# Reshaping a nanobody against an Npun_F0813 family protein

The starting design is a 116-residue nanobody (VHH) that sits against helices of its target, an Npun_F0813 family protein from an unclassified Chamaesiphon. Every structure and binding outcome here is a computed prediction, not a measurement.

Target sequence: MKFAHSSKSITDLESVNIEIAAIPDRQLAGLRLTYQDRTYDLIRIFGDRQLDLAQQQFQDLSLKQNAAGMLATPDKYLLVREVGYYSLWAFASAHQQPIVLGRANLVERRAETSLELQQASMWLLQEIWLQWQELLGTRQLQIFSENLIAIAPQLQSRTDLDRLLAMSPMTPIALKAWESADLIAFDRHIYQLAQQKLGRQFGTELTIEIVRSMPPQLQSALTNVLDI

Starting binder: EVQLVESGGGLVQAGGSLRLSCAASGSDYDRYIMGWYRQAPGKQRVVVASIFKSGSAYYSNSVKGRFTISRDNAKNTVYLQMNSLKPEDTAVYYCWLLRLGRRTYWGQGTQVTVSS

A model of the two together, with the target as the first chain:
């Protein structure tokens, strides 16, 4: 029986409500979580294999909170177990940059599609990064990151790919400013690199399996983009 | 949970051949990669070969052309045919199973020794 799963360290998905919401004072949209009458902003996603990393970062953030005071108050951070992944959330005053899904102008349906694409692109990057490490090792992961960075001059959006990849697997802050066209180009670049390094058949199958491991609402964002 | 049972290791002369087998048991074998890593004395564990259920395979450069990975999906078993063996292939060979987005499982290892 698993007792490492403390109720204090991981919150059940059934006890929270997650929705796309406007961030009114910033004209931005993001995922918002409601738990015990408090609202939280998404700051990081972890794949199913990243539980130890997720717990470590959650503990590190909680230690900073403890250094300022005791644990008698409601937590400023939540680690939530979702279907096939974990998500880390911060109460608005926690001085963490949330994942921003795009502009809050909801008049156009295309903006909401771009937000799902942003999350799907981050999931793809995180998971391919982990699989590259497992399949090929650390040196090949460094070469992969260099090849990812090489696309940056072709993107319309300003990007900090070096910073994103150095923070890997996790802080999608750089992607929050990307337009859908840049996300599509980035995702296709990842896919092409996988095919080139691992072979067309193996690289394609790896990419398909990563997409199929995503939450269902994110899968459709990439299926047409990558023609898979 | 998945359990991996390796077999087929042993002592062989350089230039010889061996065939490793690894049977996976458990409830979930649909969407995973199986393969082999090896660890020589005093060295890091390194990838040898990996294969999808479809038969798509990847080989490290050090074994490409000499080793062949295959699988029997009905038996949930992966095989590593090792030909033209060299003393540098001496290592403990680990069967490995990766469920994408989930957990990696390792076998206990089987010793392969190639004498000159």
């Amino acid at each position: 029986m698993k007792f490492a799963h403390s109720s204090k360290s991981i919150t059940d998905l059934e006890s929270v409500n997650i929705e796309i919401a406007a961030i009114p004072d910033r004209q931005l949209a993001g995922l918002r979580l409601t738990y015990q009458d408090r609202t939280y902003d998404l700051i990081r996603i972890f794949g199913d294999r990243q539980l130890d990393l997720a717990q470590q970062q959650f503990q590190d953030l909680s230690l900073k909170q403890n250094a300022a005071g005791m644990l008698a108050t409601p937590d400023k951070y939540l680690l939530v177990r979702e279907v096939g992944y974990y998500s880390l959330w911060a109460f608005a005053s926690a001085h963490q940059q949330p994942i921003v899904l795009g502009r809050a102008n909801l008049v156009e349906r295309r903006a909401e599609t771009s937000l799902e694409l942003q999350q799907a692109s981050m999931w793809l990057l995180q998971e391919i990064w982990l699989q590259w490490q497992e399949l090929l090792g650390t040196r090949q992961l460094q070469i992969f990151s260099e090849n990812l960075i090489a696309i940056a001059p072709q993107l319309q959006s300003r990007t900090d790919l070096d910073r994103l990849l150095a923070m890997s697997p996790m802080t999608p802050i750089a992607l929050k400013a990307w337009e859908s066209a840049d996300l599509i180009a980035f995702d296709r670049h990842i896919y092409q690199l996988a095919q080139q390094k691992l072979g067309r058949q193996f690289g394609t199958e790896l990419t398909i399996e990563i997409v199929r491991s995503m939450p269902p609402q994110l899968q459709s964002a990439l299926t047409n983009v990558l023609d898979i | 949970e998945v359990q991996l049972v390796e077999s087929g290791g042993g002592l062989v002369q350089a230039g010889g051949s061996l065939r490793l087998s690894c049977a996976a048991s458990g409830s979930d074998y649909d969407r995973y990669i199986m393969g082999w890593y090896r660890q020589a004395p005093g060295k890091q564990r390194v990838v040898v070969a990996s294969i999808f259920k479809s038969g798509s395979a990847y080989y490290s450069n050090s074994v490409k052309g000499r080793f062949t990975i295959s699988r029997d999906n009905a038996k949930n078993t992966v095989y590593l045919q090792m030909n033209s063996l060299k003393p540098e292939d001496t290592a403990v060979y680990y069967c490995w199973l990766l469920r994408l987005g989930r957990r990696t499982y390792w076998g206990q290892g089987t010793q392969v020794t190639v004498s000159s």

Numbering runs sequentially along each chain and follows no antibody scheme. The binder's I33, V47, S50, F52, Y58 and W96 cover a hydrophobic patch formed by target L135, L136, L198, F202 and L206. The rim is polar and largely acidic: binder S54 and S56 hydrogen-bond to target E205, binder R31 forms a salt bridge with target E209, and CDR3 reaches target E127 and Q131.

Each candidate makes substitutions in the best binder so far, called the reference, and is compared with it.

## T104->D

Is T104->D predicted to bind better than the reference, worse, or the same? Worse. This CDR3 threonine only grazes target E134, and the candidate cannot be placed reliably, so the contacts do not explain the loss. The starting design remains the reference.

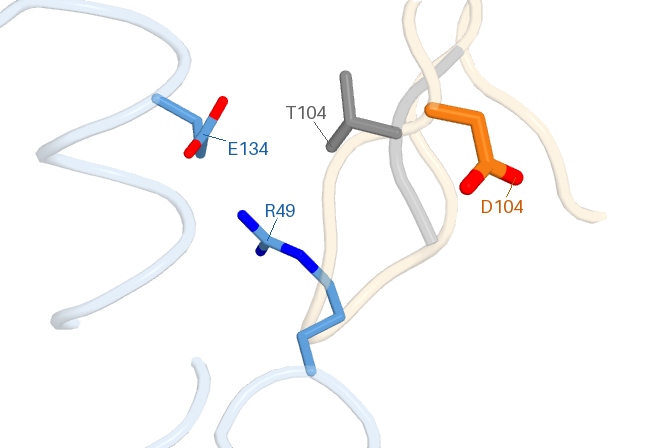
T104->D is overlaid on the earlier pose near target R49 and E134, with the old side chain gray, the new one orange and target residues blue. Dashes in these pictures mark polar contacts in a single prediction; only those that persist from model to model count as bonds in the text.

## I51->L and G101->A

Do I51->L and G101->A make the modelled association less stable? Yes, far less, and both are dropped. In CDR2, I51 brushes target F202, while the backbone of CDR3's G101 hydrogen-bonds to target E127. Altered branching or a less flexible backbone might disturb the loops, but the new pose is uncertain and neither substitution is isolated.

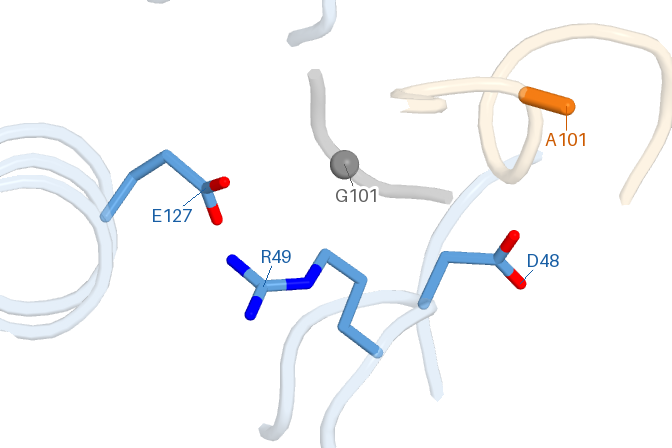
G101->A is overlaid near target D48, R49 and E127.

## R31->S, L98->R and R99->V

Is the predicted effect of R31->S, L98->R and R99->V on affinity positive, negative, or null? Negative, so the reference stands. Binder L98 rests against target Q131, and binder R99 has no regular partner. Serine cannot keep R31's salt bridge to target E209, which may matter, but without a dependable pose the cause remains open.

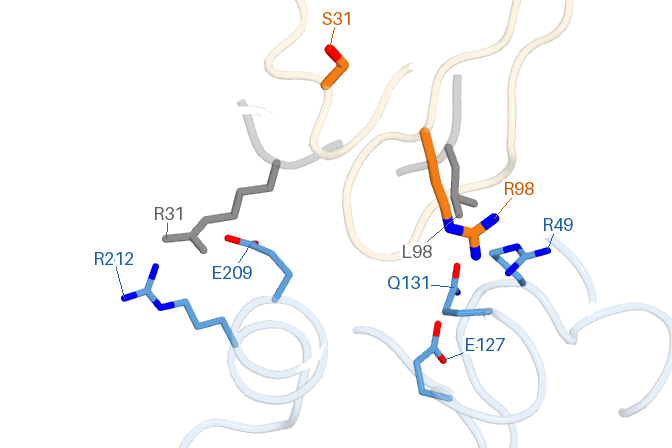
L98->R and R31->S are overlaid near target Q131, E209 and R212.

## I33->R, S56->A and G101->S

Briefly, what do I33->R, S56->A and G101->S do to predicted binding? They improve it, and this candidate becomes the reference.

In CDR1, I33 lies against target L135 and F202. Arginine keeps the F202 contact and adds a hydrogen bond to target Q131, so its long stem and polar tip plausibly suit the edge of the patch. Binder A56 gives up serine's hydrogen bonds but still touches target Q201, and binder S101 hydrogen-bonds to target E127. Elsewhere, binder Y37 gains packing and a hydrogen bond with target E134, while binder W96 leaves target L135. The credit belongs to the group.

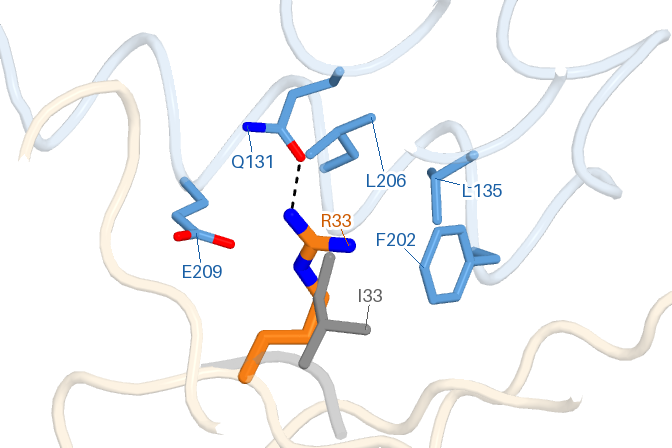
I33->R is shown with target Q131, L135, F202 and E209.

## S54->V, L98->F and S101->G

Might S54->V, L98->F and S101->G give a weaker binder in the model? Yes, a far weaker one, with no trustworthy pose, and none is kept. Valine lacks the hydroxyl that binder S54 offers target E205, and glycine removes the serine side chain beside target E127. Phenylalanine adds bulk where binder L98 now makes no consistent contact. Any of these could contribute.

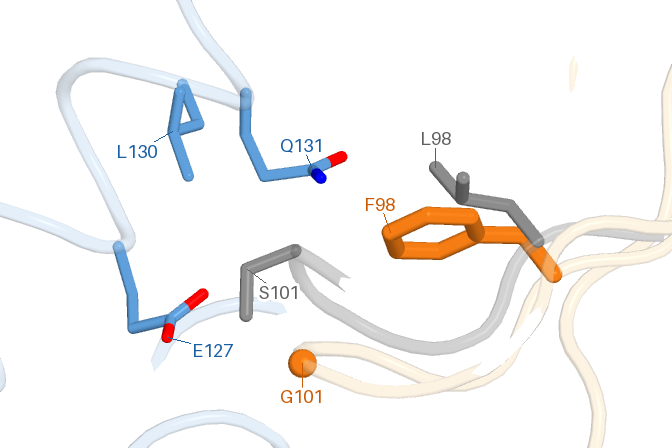
S101->G and L98->F are shown with target E127, L130 and Q131.

## R31->H

Is R31->H expected to bind better, worse, or the same? Worse, so arginine stays. By now this CDR1 residue only skims target E209. Histidine is shorter and mostly neutral, which might reduce attraction to the acidic rim, but the candidate's placement is uncertain and so faint a contact explains little.

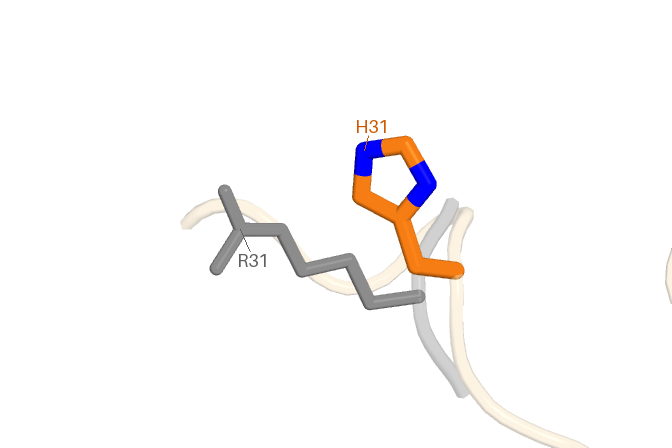
R31->H is overlaid on the earlier pose, with no target residue close enough to draw.

## L100->S and R102->Y

Do L100->S and R102->Y destabilize the modelled complex? Yes, greatly, and the reference is unchanged. In CDR3, L100 nestles against target Q131, E209 and I210, while R102 has no lasting contact. Serine may forfeit packing that this version of the loop needs, but no clear pose emerges and tyrosine could equally be responsible.

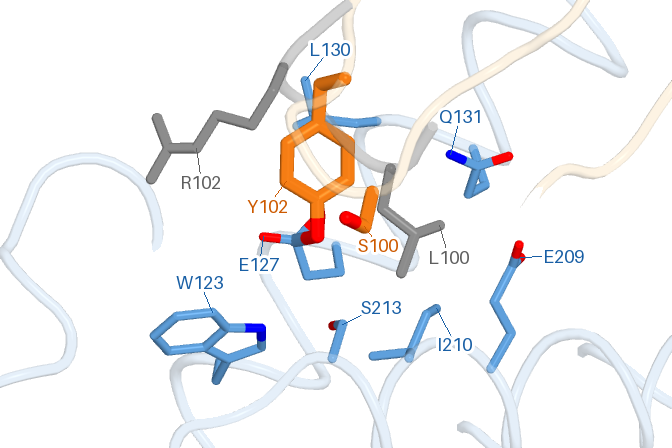
L100->S and R102->Y are shown with target E127, Q131, E209 and I210.

## Y32->N, R103->D and T104->D

Is the computed effect of Y32->N, R103->D and T104->D on affinity positive, negative, or null? Positive, and all are carried forward. None of the old side chains holds the target steadily. In CDR1, N32 now hydrogen-bonds to target E209, a plausible but unisolated source of the gain. Binder D103 only brushes target R49, and binder D104 has no stable partner. T104->D, unfavorable alone earlier, is evidently acceptable in this setting.

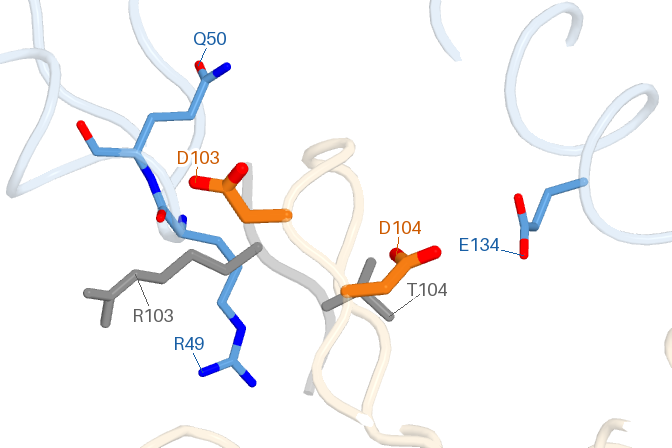
R103->D and T104->D are shown in the new pose near target R49, Q50 and E134.

## F52->A

In short, what does F52->A do to predicted binding? It impairs it severely, so phenylalanine stays. This CDR2 ring lies across target F202, E205, L206 and E209. A methyl group cannot cover that surface, and the model no longer settles on a pose, which suggests that the ring is an anchor.

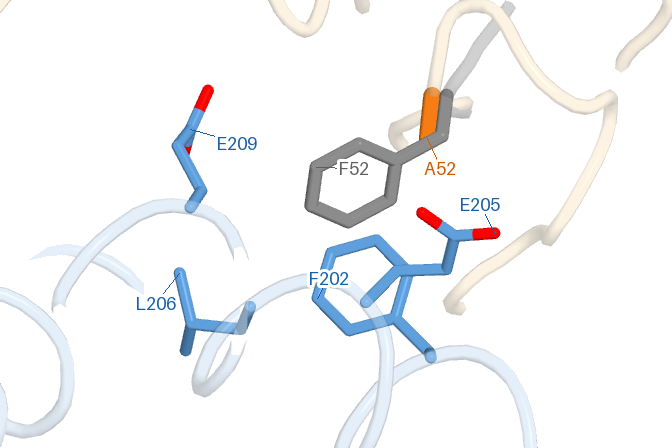
F52->A is overlaid against target F202, E205, L206 and E209.

## A56->Q

Would you expect A56->Q to weaken binding? It is predicted to, by a wide margin, and alanine is retained. Binder A56 simply touches target Q201. Glutamine adds a hydrogen bond there and reaches target E205, while binder S101 gains a backbone hydrogen bond to target E127. These contacts do not explain the loss. Confining and desolvating a long polar side chain may cost more than it returns.

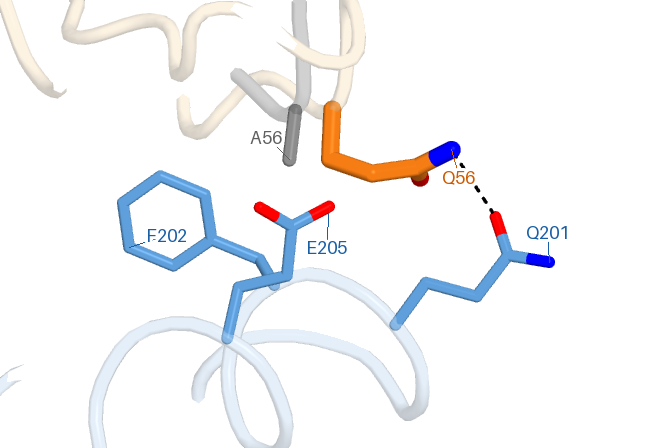
A56->Q is shown with target Q201, F202 and E205.

## L98->R

Is L98->R predicted to be better than the reference, worse, or the same? Better, and it becomes the reference. The CDR3 leucine grazes target Q131 and E134, whereas arginine grazes target Q131 and E209. Nearby, binder R102 gains a salt bridge to target E127, and binder L100 releases target Q131 and I210. Positive charge near the acidic rim, or the loop's adjustment, may explain the gain. The earlier losing group that included L98->R was a poor guide to its effect here.

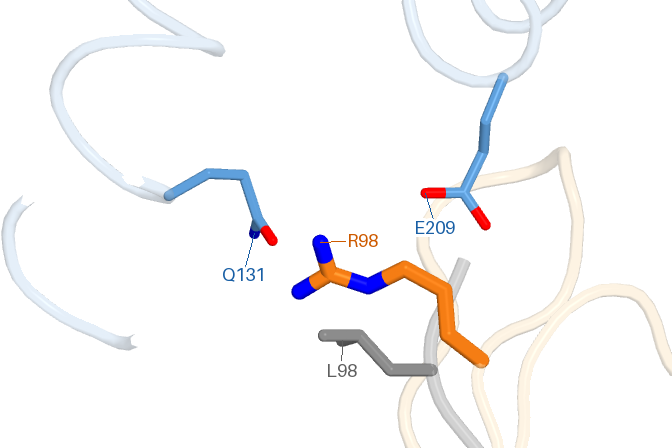
L98->R is shown in the new pose with target Q131 and E209.

## N32->M and R33->E

Do N32->M and R33->E make the computed association less stable? Yes, much less, and both are discarded. Methionine loses binder N32's hydrogen bond to target E209. Binder R33 by now forms a salt bridge with that same residue, besides engaging target Q131 and F202, and glutamate keeps only a faint touch on the latter pair. The pose shifts, and binder R102 loses its bridge to target E127. Reversing the charge beside E209 probably hurts, though methionine may share the blame.

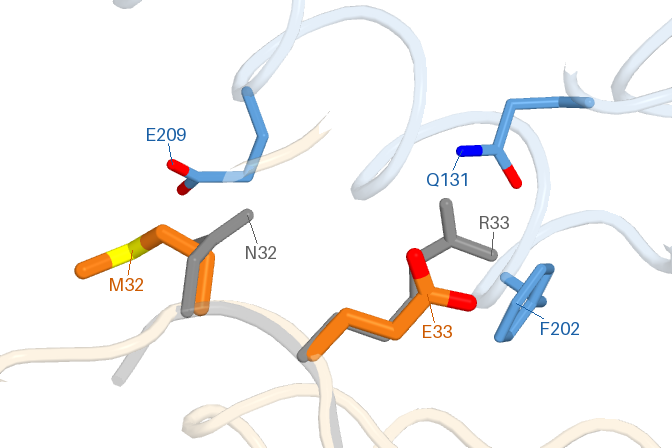
R33->E and N32->M are shown in the new pose with target Q131, F202 and E209.

## F52->W, Y58->K and L100->I

Is the expected effect of F52->W, Y58->K and L100->I on affinity positive, negative, or null? Strongly negative, so the reference holds. In CDR2, Y58 covers target L135, L136, L198 and F202 and hydrogen-bonds to the L135 backbone. Lysine would bring charge to this greasy patch, tryptophan may crowd binder F52's site, and isoleucine alters the shape facing target E209 and R212. With no reliable pose, these remain guesses.

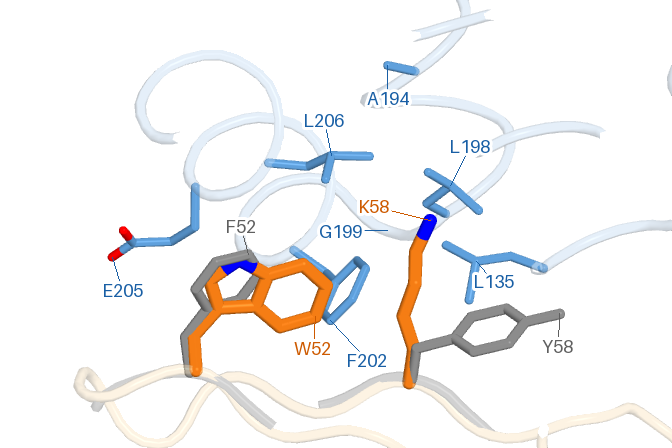
F52->W and Y58->K are overlaid near target L135, L198, F202 and L206.

## L100->E and R102->L

Briefly, how do L100->E and R102->L affect modelled binding? They improve it, and both join the reference. Binder position 100 trades packing against target E209 and R212 for a salt bridge with R212. Binder position 102 makes the opposite trade: its bridge to target E127 goes, and leucine lies against target E127, E209 and S213. Together they seem to match CDR3's charge and packing more closely to this surface.

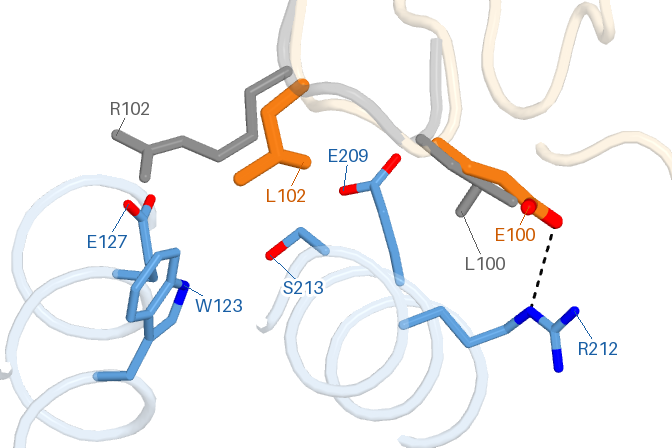
R102->L and L100->E are shown with target E127, E209, R212 and S213.

## E100->S

Might E100->S make this a weaker binder? No, it is predicted to be about equivalent, and the reference keeps glutamate. Serine loses the salt bridge to target R212 and only skims target E209 and S213. The bridge therefore seems dispensable, hinting that binder L102 matters more to the preceding gain.

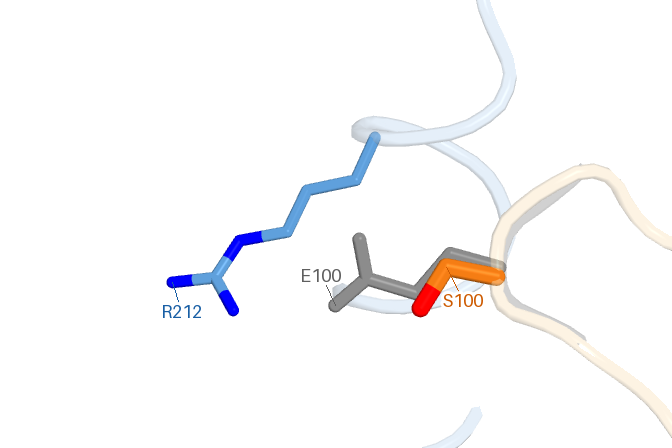
E100->S is shown beside target R212.

## R31->N, A56->S and Y58->F

With R31->N, A56->S and Y58->F, is predicted binding better, worse, or the same? Far worse, and none is adopted. Binder R31 now has no persistent contact, and serine restores the starting residue beside target Q201. Phenylalanine lacks the hydroxyl that binder Y58 can offer the backbone of target L135. That loss is a reasonable suspect, but it is not tested alone and the candidate's pose is unresolved.

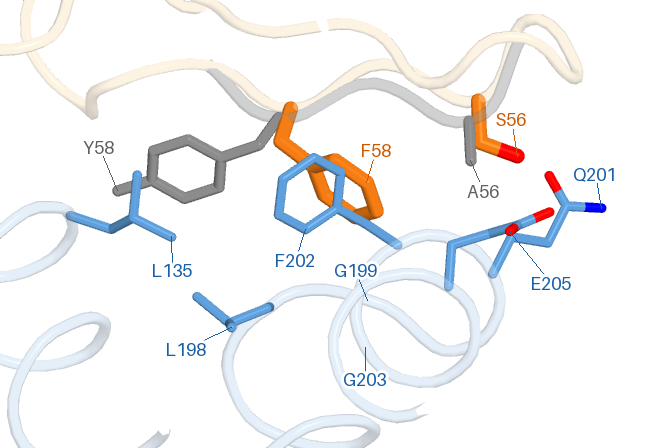
Y58->F and A56->S are overlaid near target L135, L198, Q201 and F202.

## The resulting design and what the target favors

The best design is the candidate that adds L100->E and R102->L. It also carries Y32->N, I33->R, S56->A, L98->R, G101->S, R103->D and T104->D. It is predicted to bind far better than the start, and its interface is modelled with confidence.

Final binder: EVQLVESGGGLVQAGGSLRLSCAASGSDYDRNRMGWYRQAPGKQRVVVASIFKSGAAYYSNSVKGRFTISRDNAKNTVYLQMNSLKPEDTAVYYCWLRRESLDDYWGQGTQVTVSS

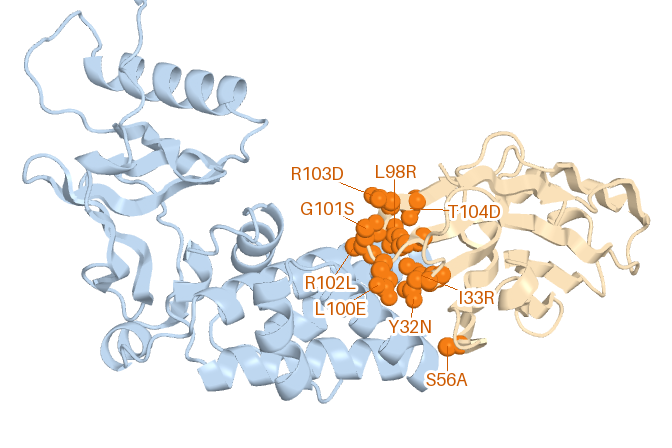
The final complex shows the target in pale blue and the binder in pale orange, with side chains that differ from the start as orange spheres.

The predictions favor an aromatic core, with binder F52 and Y58 covering the hydrophobic patch around target L135 and F202, supported by binder V47 and S50. At the rim they favor hydrogen-bond donors and well-placed positive charge: binder N32, R33 and R98 gather around target E209, binder S54 meets target E205, and binder Y37 meets target E134. Binder position 56 does well with a small alanine and position 102 with leucine, alongside which position 100 accepts glutamate or serine.

In the binder, the predictions argue against cutting F52 down to alanine, placing glutamine at 56 or placing histidine at 31. Less certainly, because the evidence comes from grouped substitutions, they also disfavor an acid at 33 and the loss of the hydroxyls at 54 and 58.